# Tuning a minibinder against Paenibacillus sigma-70

The surface this binder covers on RNA polymerase subunit sigma-70 from Paenibacillus combines helices rich in aromatic and aliphatic side chains with an acidic loop. The structures here are models, so read every outcome as computed rather than measured.

Target: MTPAQLTIAAQKGDAEAFAALMEMHQSRLYRIAYAYLHNEGDALEAIQETTFRAYRKLQKLKEPSYFATWVIRILLNYCADERKRKSRFSHVTEIHEPSGWDRPEDPDLAAAVTGLDRNCKQIIILSYFEGFSLTEVADILEIPTGTVKSRLHRALGQLRDQLETKGDASS

Starting binder: MKEQVEAVVRAAEEFSGNPRQRRLRSLLIRVRDAADLGDPADDFRVRYSVRQLALYVDILRHGQ

Binder helix 3 lies across the target's helices, while binder helix 2 follows the target loop around P104 to D106. Each variant is built on the running best and compared with it.

## 1. R30I and I59R

After R30I and I59R, the binder is predicted to bind far more loosely. R30, in helix 2, hydrogen-bonds to the backbone of target P104 and E105, which isoleucine's side chain cannot do. I59, in helix 3, rests on target L159 and R160, where arginine could bring charge repulsion. The variant has no reliable pose, so both explanations are guesses.

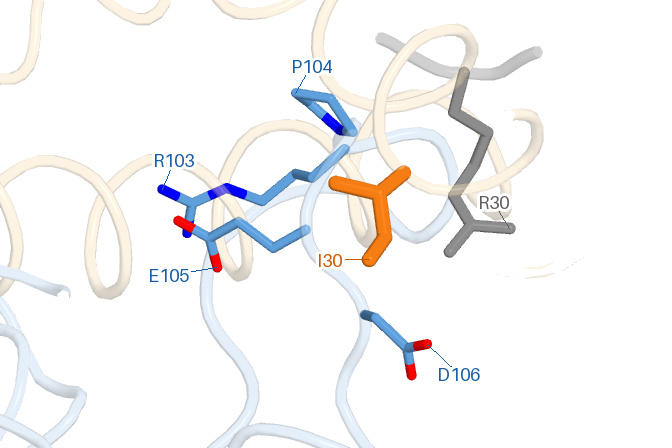
R30I overlaid on the earlier pose near target R103 to D106, with the old side chain gray, the new one orange and target residues blue. The close-ups each come from a single predicted structure, whose polar contacts are dashed; the text counts only contacts that most of the models share.

## 2. F44H and I59L

The predicted verdict on F44H with I59L is strongly detrimental. F44, in helix 3, sits against target Y30, R31 and Y34. Histidine is smaller and more polar, while leucine at 59 stays hydrophobic but branches differently. With no trustworthy pose, I can't apportion the blame.

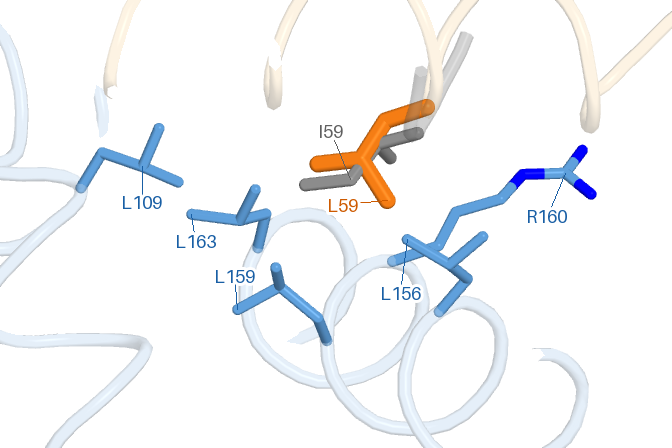
I59L near target L156, L159, R160 and L163.

## 3. R51I and I59Y

With R51I and I59Y, the binder is a weaker predicted hit than the running best. I51, in helix 3, trades arginine's hydrogen bond to the target Y128 backbone for added packing on target L109 and I124. Y59 leaves target L159 and only grazes R160. The pose shifts, and the bonds from binder R23 to target D108 and binder Y48 to target H38 disappear. The new bulk may fit poorly.

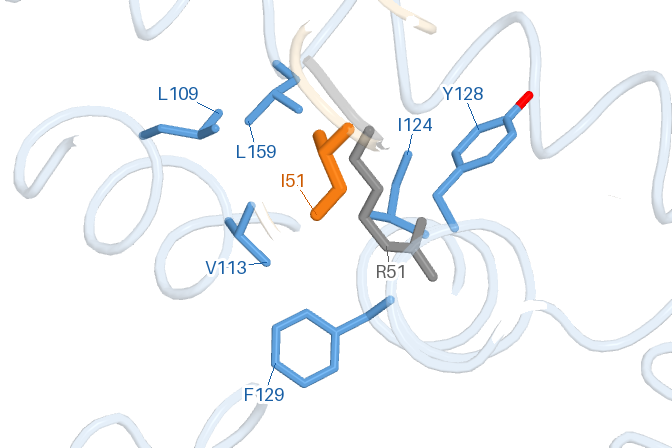
R51I near target L109, I124, Y128 and F129, with the old binder overlaid on the new pose.

## 4. R51A

After R51A, the binder is predicted to bind more tightly. Alanine gives up the contacts with target Y128 and keeps only F129, yet binder R47, D58 and H62 gain packing on target R31, L156 and G157, respectively. My inference is that a small side chain lets helix 3 settle better along its length. R51A carries forward.

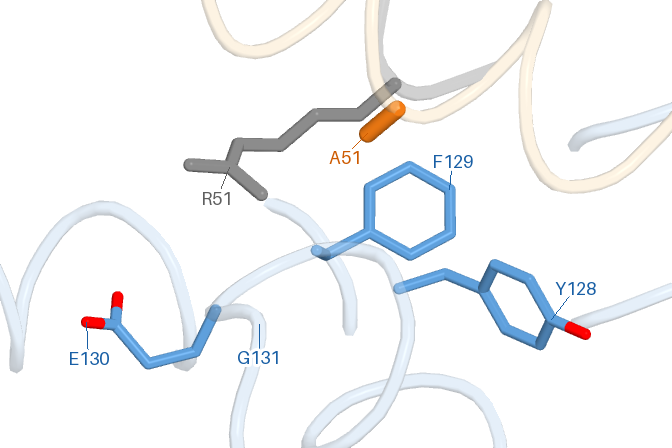
R51A beside target Y128 and F129.

## 5. R23N and Q52L

Modelling rates R23N with Q52L as strongly detrimental. In the running best, R23 of helix 2 forms salt bridges with target D106, D108 and D168, whereas the short, neutral asparagine just brushes D108. L52, in helix 3, packs on target L109 and F129 as glutamine did, and the pose shifts. Lost charge pairing is plausible, but neither mutation is isolated.

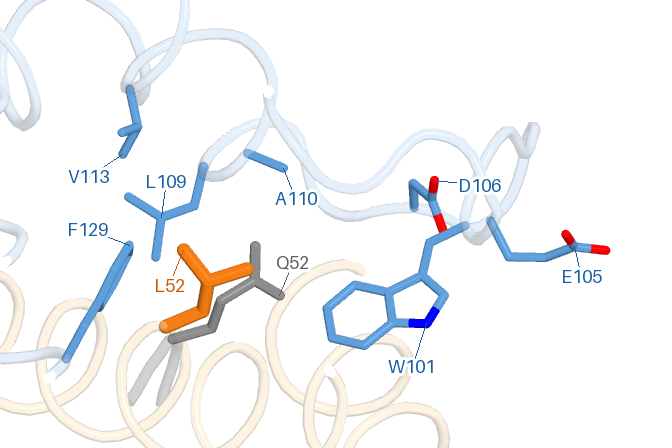
Q52L near target D106, L109 and F129.

## 6. Q52E and A54Q

The binder with Q52E and A54Q is a stronger predicted hit. E52 keeps target L109 and F129, adds packing on E105 and D106, and hydrogen-bonds to the D106 backbone. An acid looks odd beside an acidic loop, but a carboxylate can accept a bond from a backbone NH. Further along helix 3, Q54 packs on target Y128, which alanine hardly reached. Both carry forward and share the credit.

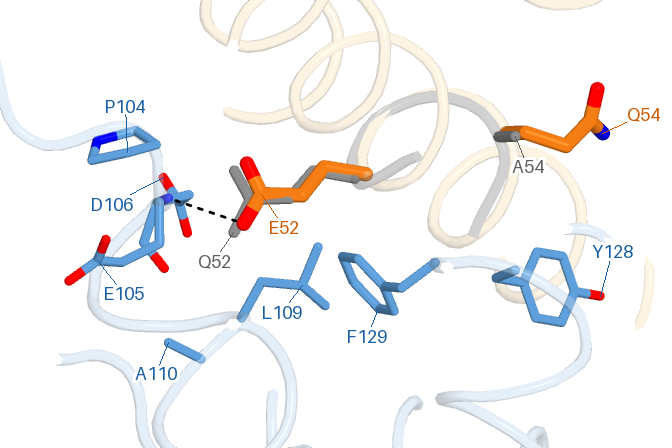
Q52E and A54Q with target E105, D106, L109, Y128 and F129.

## 7. L27R and Y56F

After L27R and Y56F, the binder is expected to bind more tightly. L27, in helix 2, simply leaned on target D106, while arginine hydrogen-bonds to the backbone of target R103 and E105. Its long, positive side chain seems suited to this loop. F56, in helix 3, loses tyrosine's hydrogen bond to target D168 but stays on L163. Binder R20 also gains a salt bridge with target D108, and binder L24 packs on D106. Both mutations join the running best.

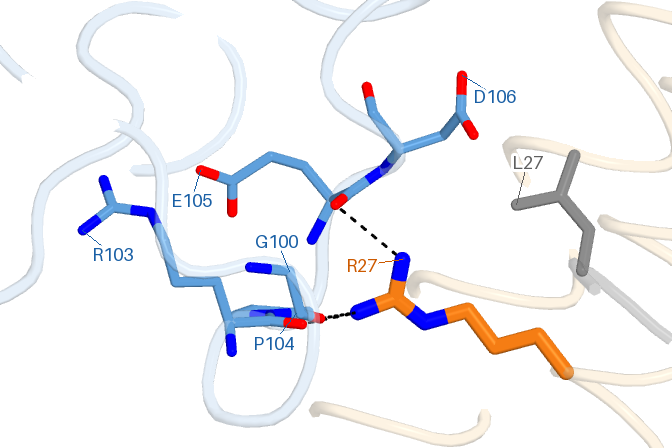
L27R along target R103 to D106, with the old binder overlaid on the new pose.

## 8. R47L and L60Y

The computed verdict on R47L with L60Y is inconsequential. In helix 3, leucine at 47 removes a positive charge near target R31, but also most of the packing there. Y60 only skims target R160, L163 and E164, and binder R20 replaces F56 against L163. These exchanges may cancel, and neither mutation is kept.

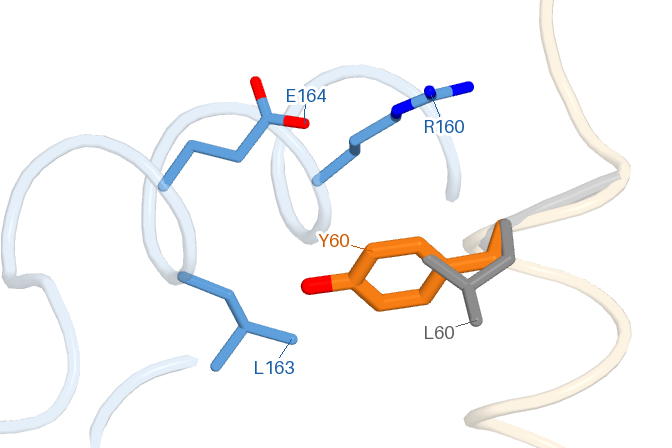
L60Y near target R160, L163 and E164.

## 9. R27Y and E52K

With R27Y and E52K, the binder is a much weaker predicted hit. Y27 loses arginine's backbone bonds and scarcely meets target R103. K52 retains target L109 and F129 but lets go of E105 and D106. Both positions lose their hold on the loop, despite lysine's seemingly complementary charge.

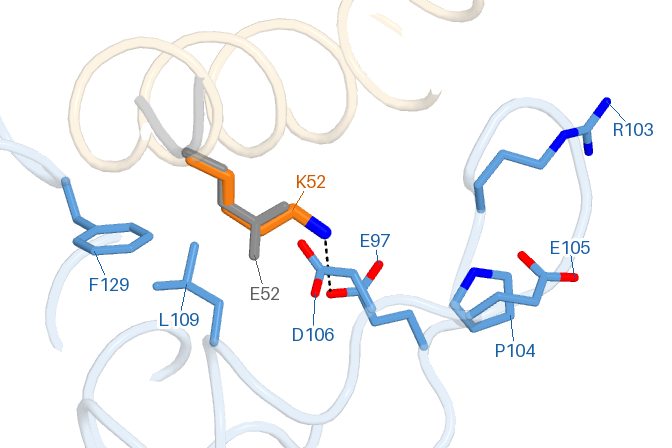
E52K near target E105, D106, L109 and F129.

## 10. R27Y

After R27Y alone, the binder is predicted to bind far more loosely. Tyrosine packs on and hydrogen-bonds to target D106, but arginine's two backbone contacts are gone, as is the salt bridge from binder R20 to target D108. This isolates position 27 and suggests that arginine's reach and charge matter. It also means variant 9 says little about lysine at 52.

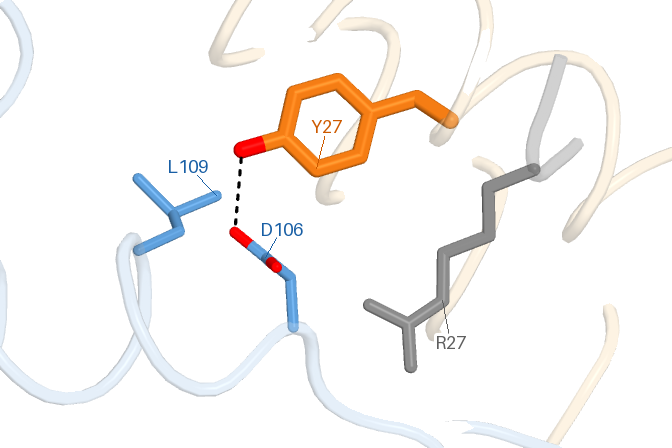
R27Y near target D106 and L109, with the old binder overlaid on the new pose.

## 11. R20P and F56Y

R20P with F56Y comes out strongly detrimental in the prediction. Proline loses the salt bridge to target D108, makes no lasting contact and may distort helix 2. Y56 packs on target L163 just as phenylalanine does. I suspect the proline, though the pair can't be separated.

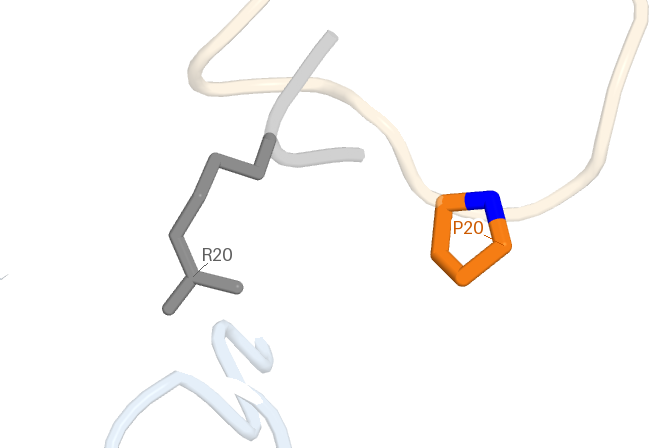
R20P, with the old binder overlaid on the new pose and no target residue close enough to draw.

## 12. R20Y and Q54E

The binder with R20Y and Q54E is a far weaker predicted hit. Y20 packs on target D108 and L163 but cannot form a salt bridge, and E54 largely withdraws from target Y128. Binder F44, Y48 and E52 also lose loop contacts. Both replacements of R20 remove its charge, which may matter, but each comes with a second mutation.

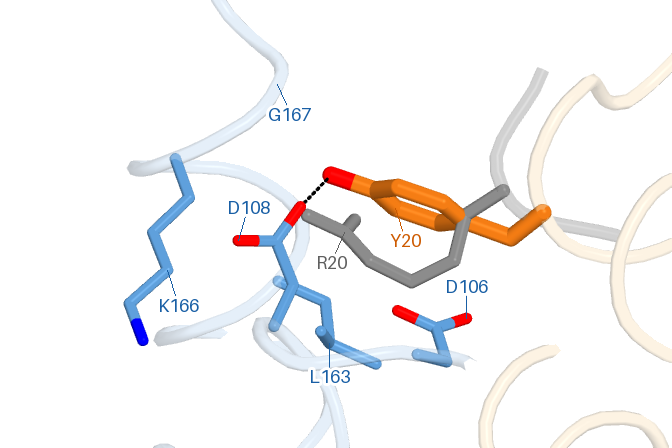
R20Y near target D106, D108 and L163.

## 13. R27E and F44W

After R27E and F44W, the binder is expected to bind much more loosely. E27 has no stable contact, plausibly because the acidic loop repels it. W44 keeps target Y30, R31 and Y34 but loses P104, and binder Y48 also slips off the loop. Losing R27 could be enough, so tryptophan's effect is unclear.

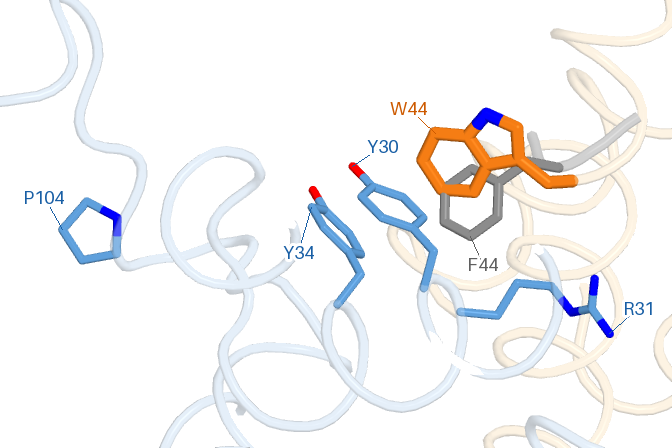
F44W with target Y30, R31, Y34 and P104.

## 14. F44Q and L55R

The modelled verdict on F44Q with L55R is strongly detrimental. L55, in helix 3, nestles among target L109, I124, Y128, F129 and L159, where burying a charge should be costly. Glutamine at 44 removes an aromatic ring from the target Y30 and Y34 patch. No dependable pose emerges to check either idea.

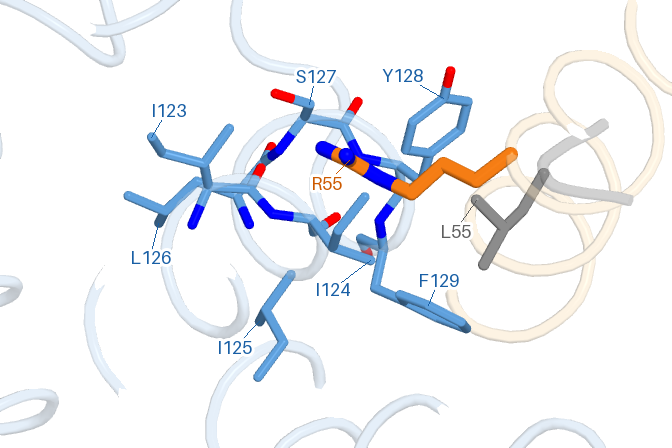
L55R overlaid on the earlier pose near target I124, Y128 and F129.

## 15. R23M and E52N

With R23M and E52N, the binder is a weaker predicted hit. Methionine touches target D106 but forfeits arginine's salt bridge. The shorter N52 keeps only target L109 and loses the bond to the D106 backbone. New loop contacts from binder R20, R27 and S49 apparently don't compensate.

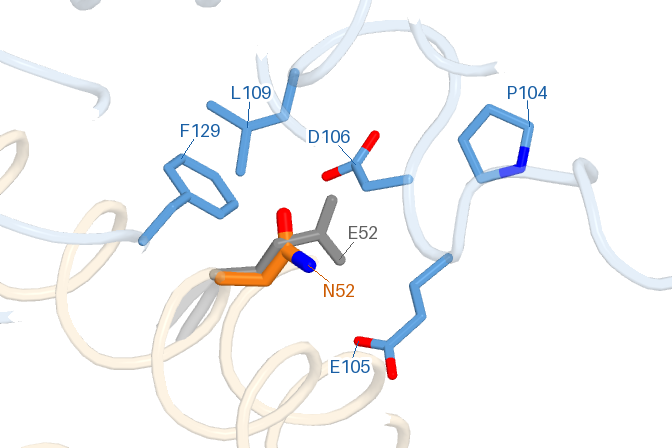
E52N near target E105, D106, L109 and F129.

## 16. R27K and Y48L

After R27K and Y48L, the binder is predicted to bind far more loosely. Y48, in helix 3, spans target Y34, A35, P104, E105 and F129 and hydrogen-bonds to H38. Leucine has neither the ring nor the hydroxyl. Lysine keeps the charge at 27 but lacks arginine's forked hydrogen-bonding tip. The pose is too uncertain to say which matters more.

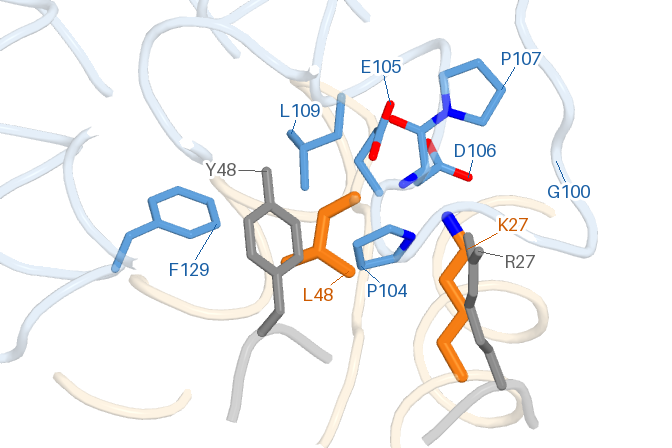
Y48L and R27K overlaid on the earlier pose near target P104, E105, D106 and F129.

## The overall best design

Variant 7 is the best, carrying L27R, R51A, Q52E, A54Q and Y56F. Its modelled interface is confident, and its predicted binding is far better than the starting design's.

Final binder: MKEQVEAVVRAAEEFSGNPRQRRLRSRLIRVRDAADLGDPADDFRVRYSVAELQLFVDILRHGQ

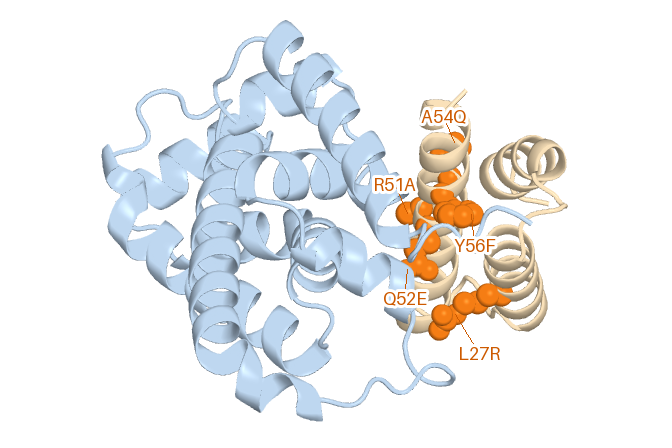
The final complex, with the target pale blue, the binder pale orange and side chains that differ from the start as orange spheres.

## What this target wants

The predictions favor hydrophobic side chains along binder helix 3: F44 and Y48 around target Y34, L55 among target L109, I124, Y128 and F129, I59 on target L159, and F56 on target L163. Position 51 does best small, while E52 and Q54 are favored as a pair, reaching the target's D106 backbone and Y128, respectively.

On binder helix 2, they favor arginine at 27 for the loop backbone, and at 20 and 23 for target D108 and D106.

They argue against tyrosine at 27, and suggest caution about removing those arginines or putting polar residues at 44, 55 or 59. Only R51A and R27Y are tested alone, so the rest is inferred from paired mutations and modelled contacts.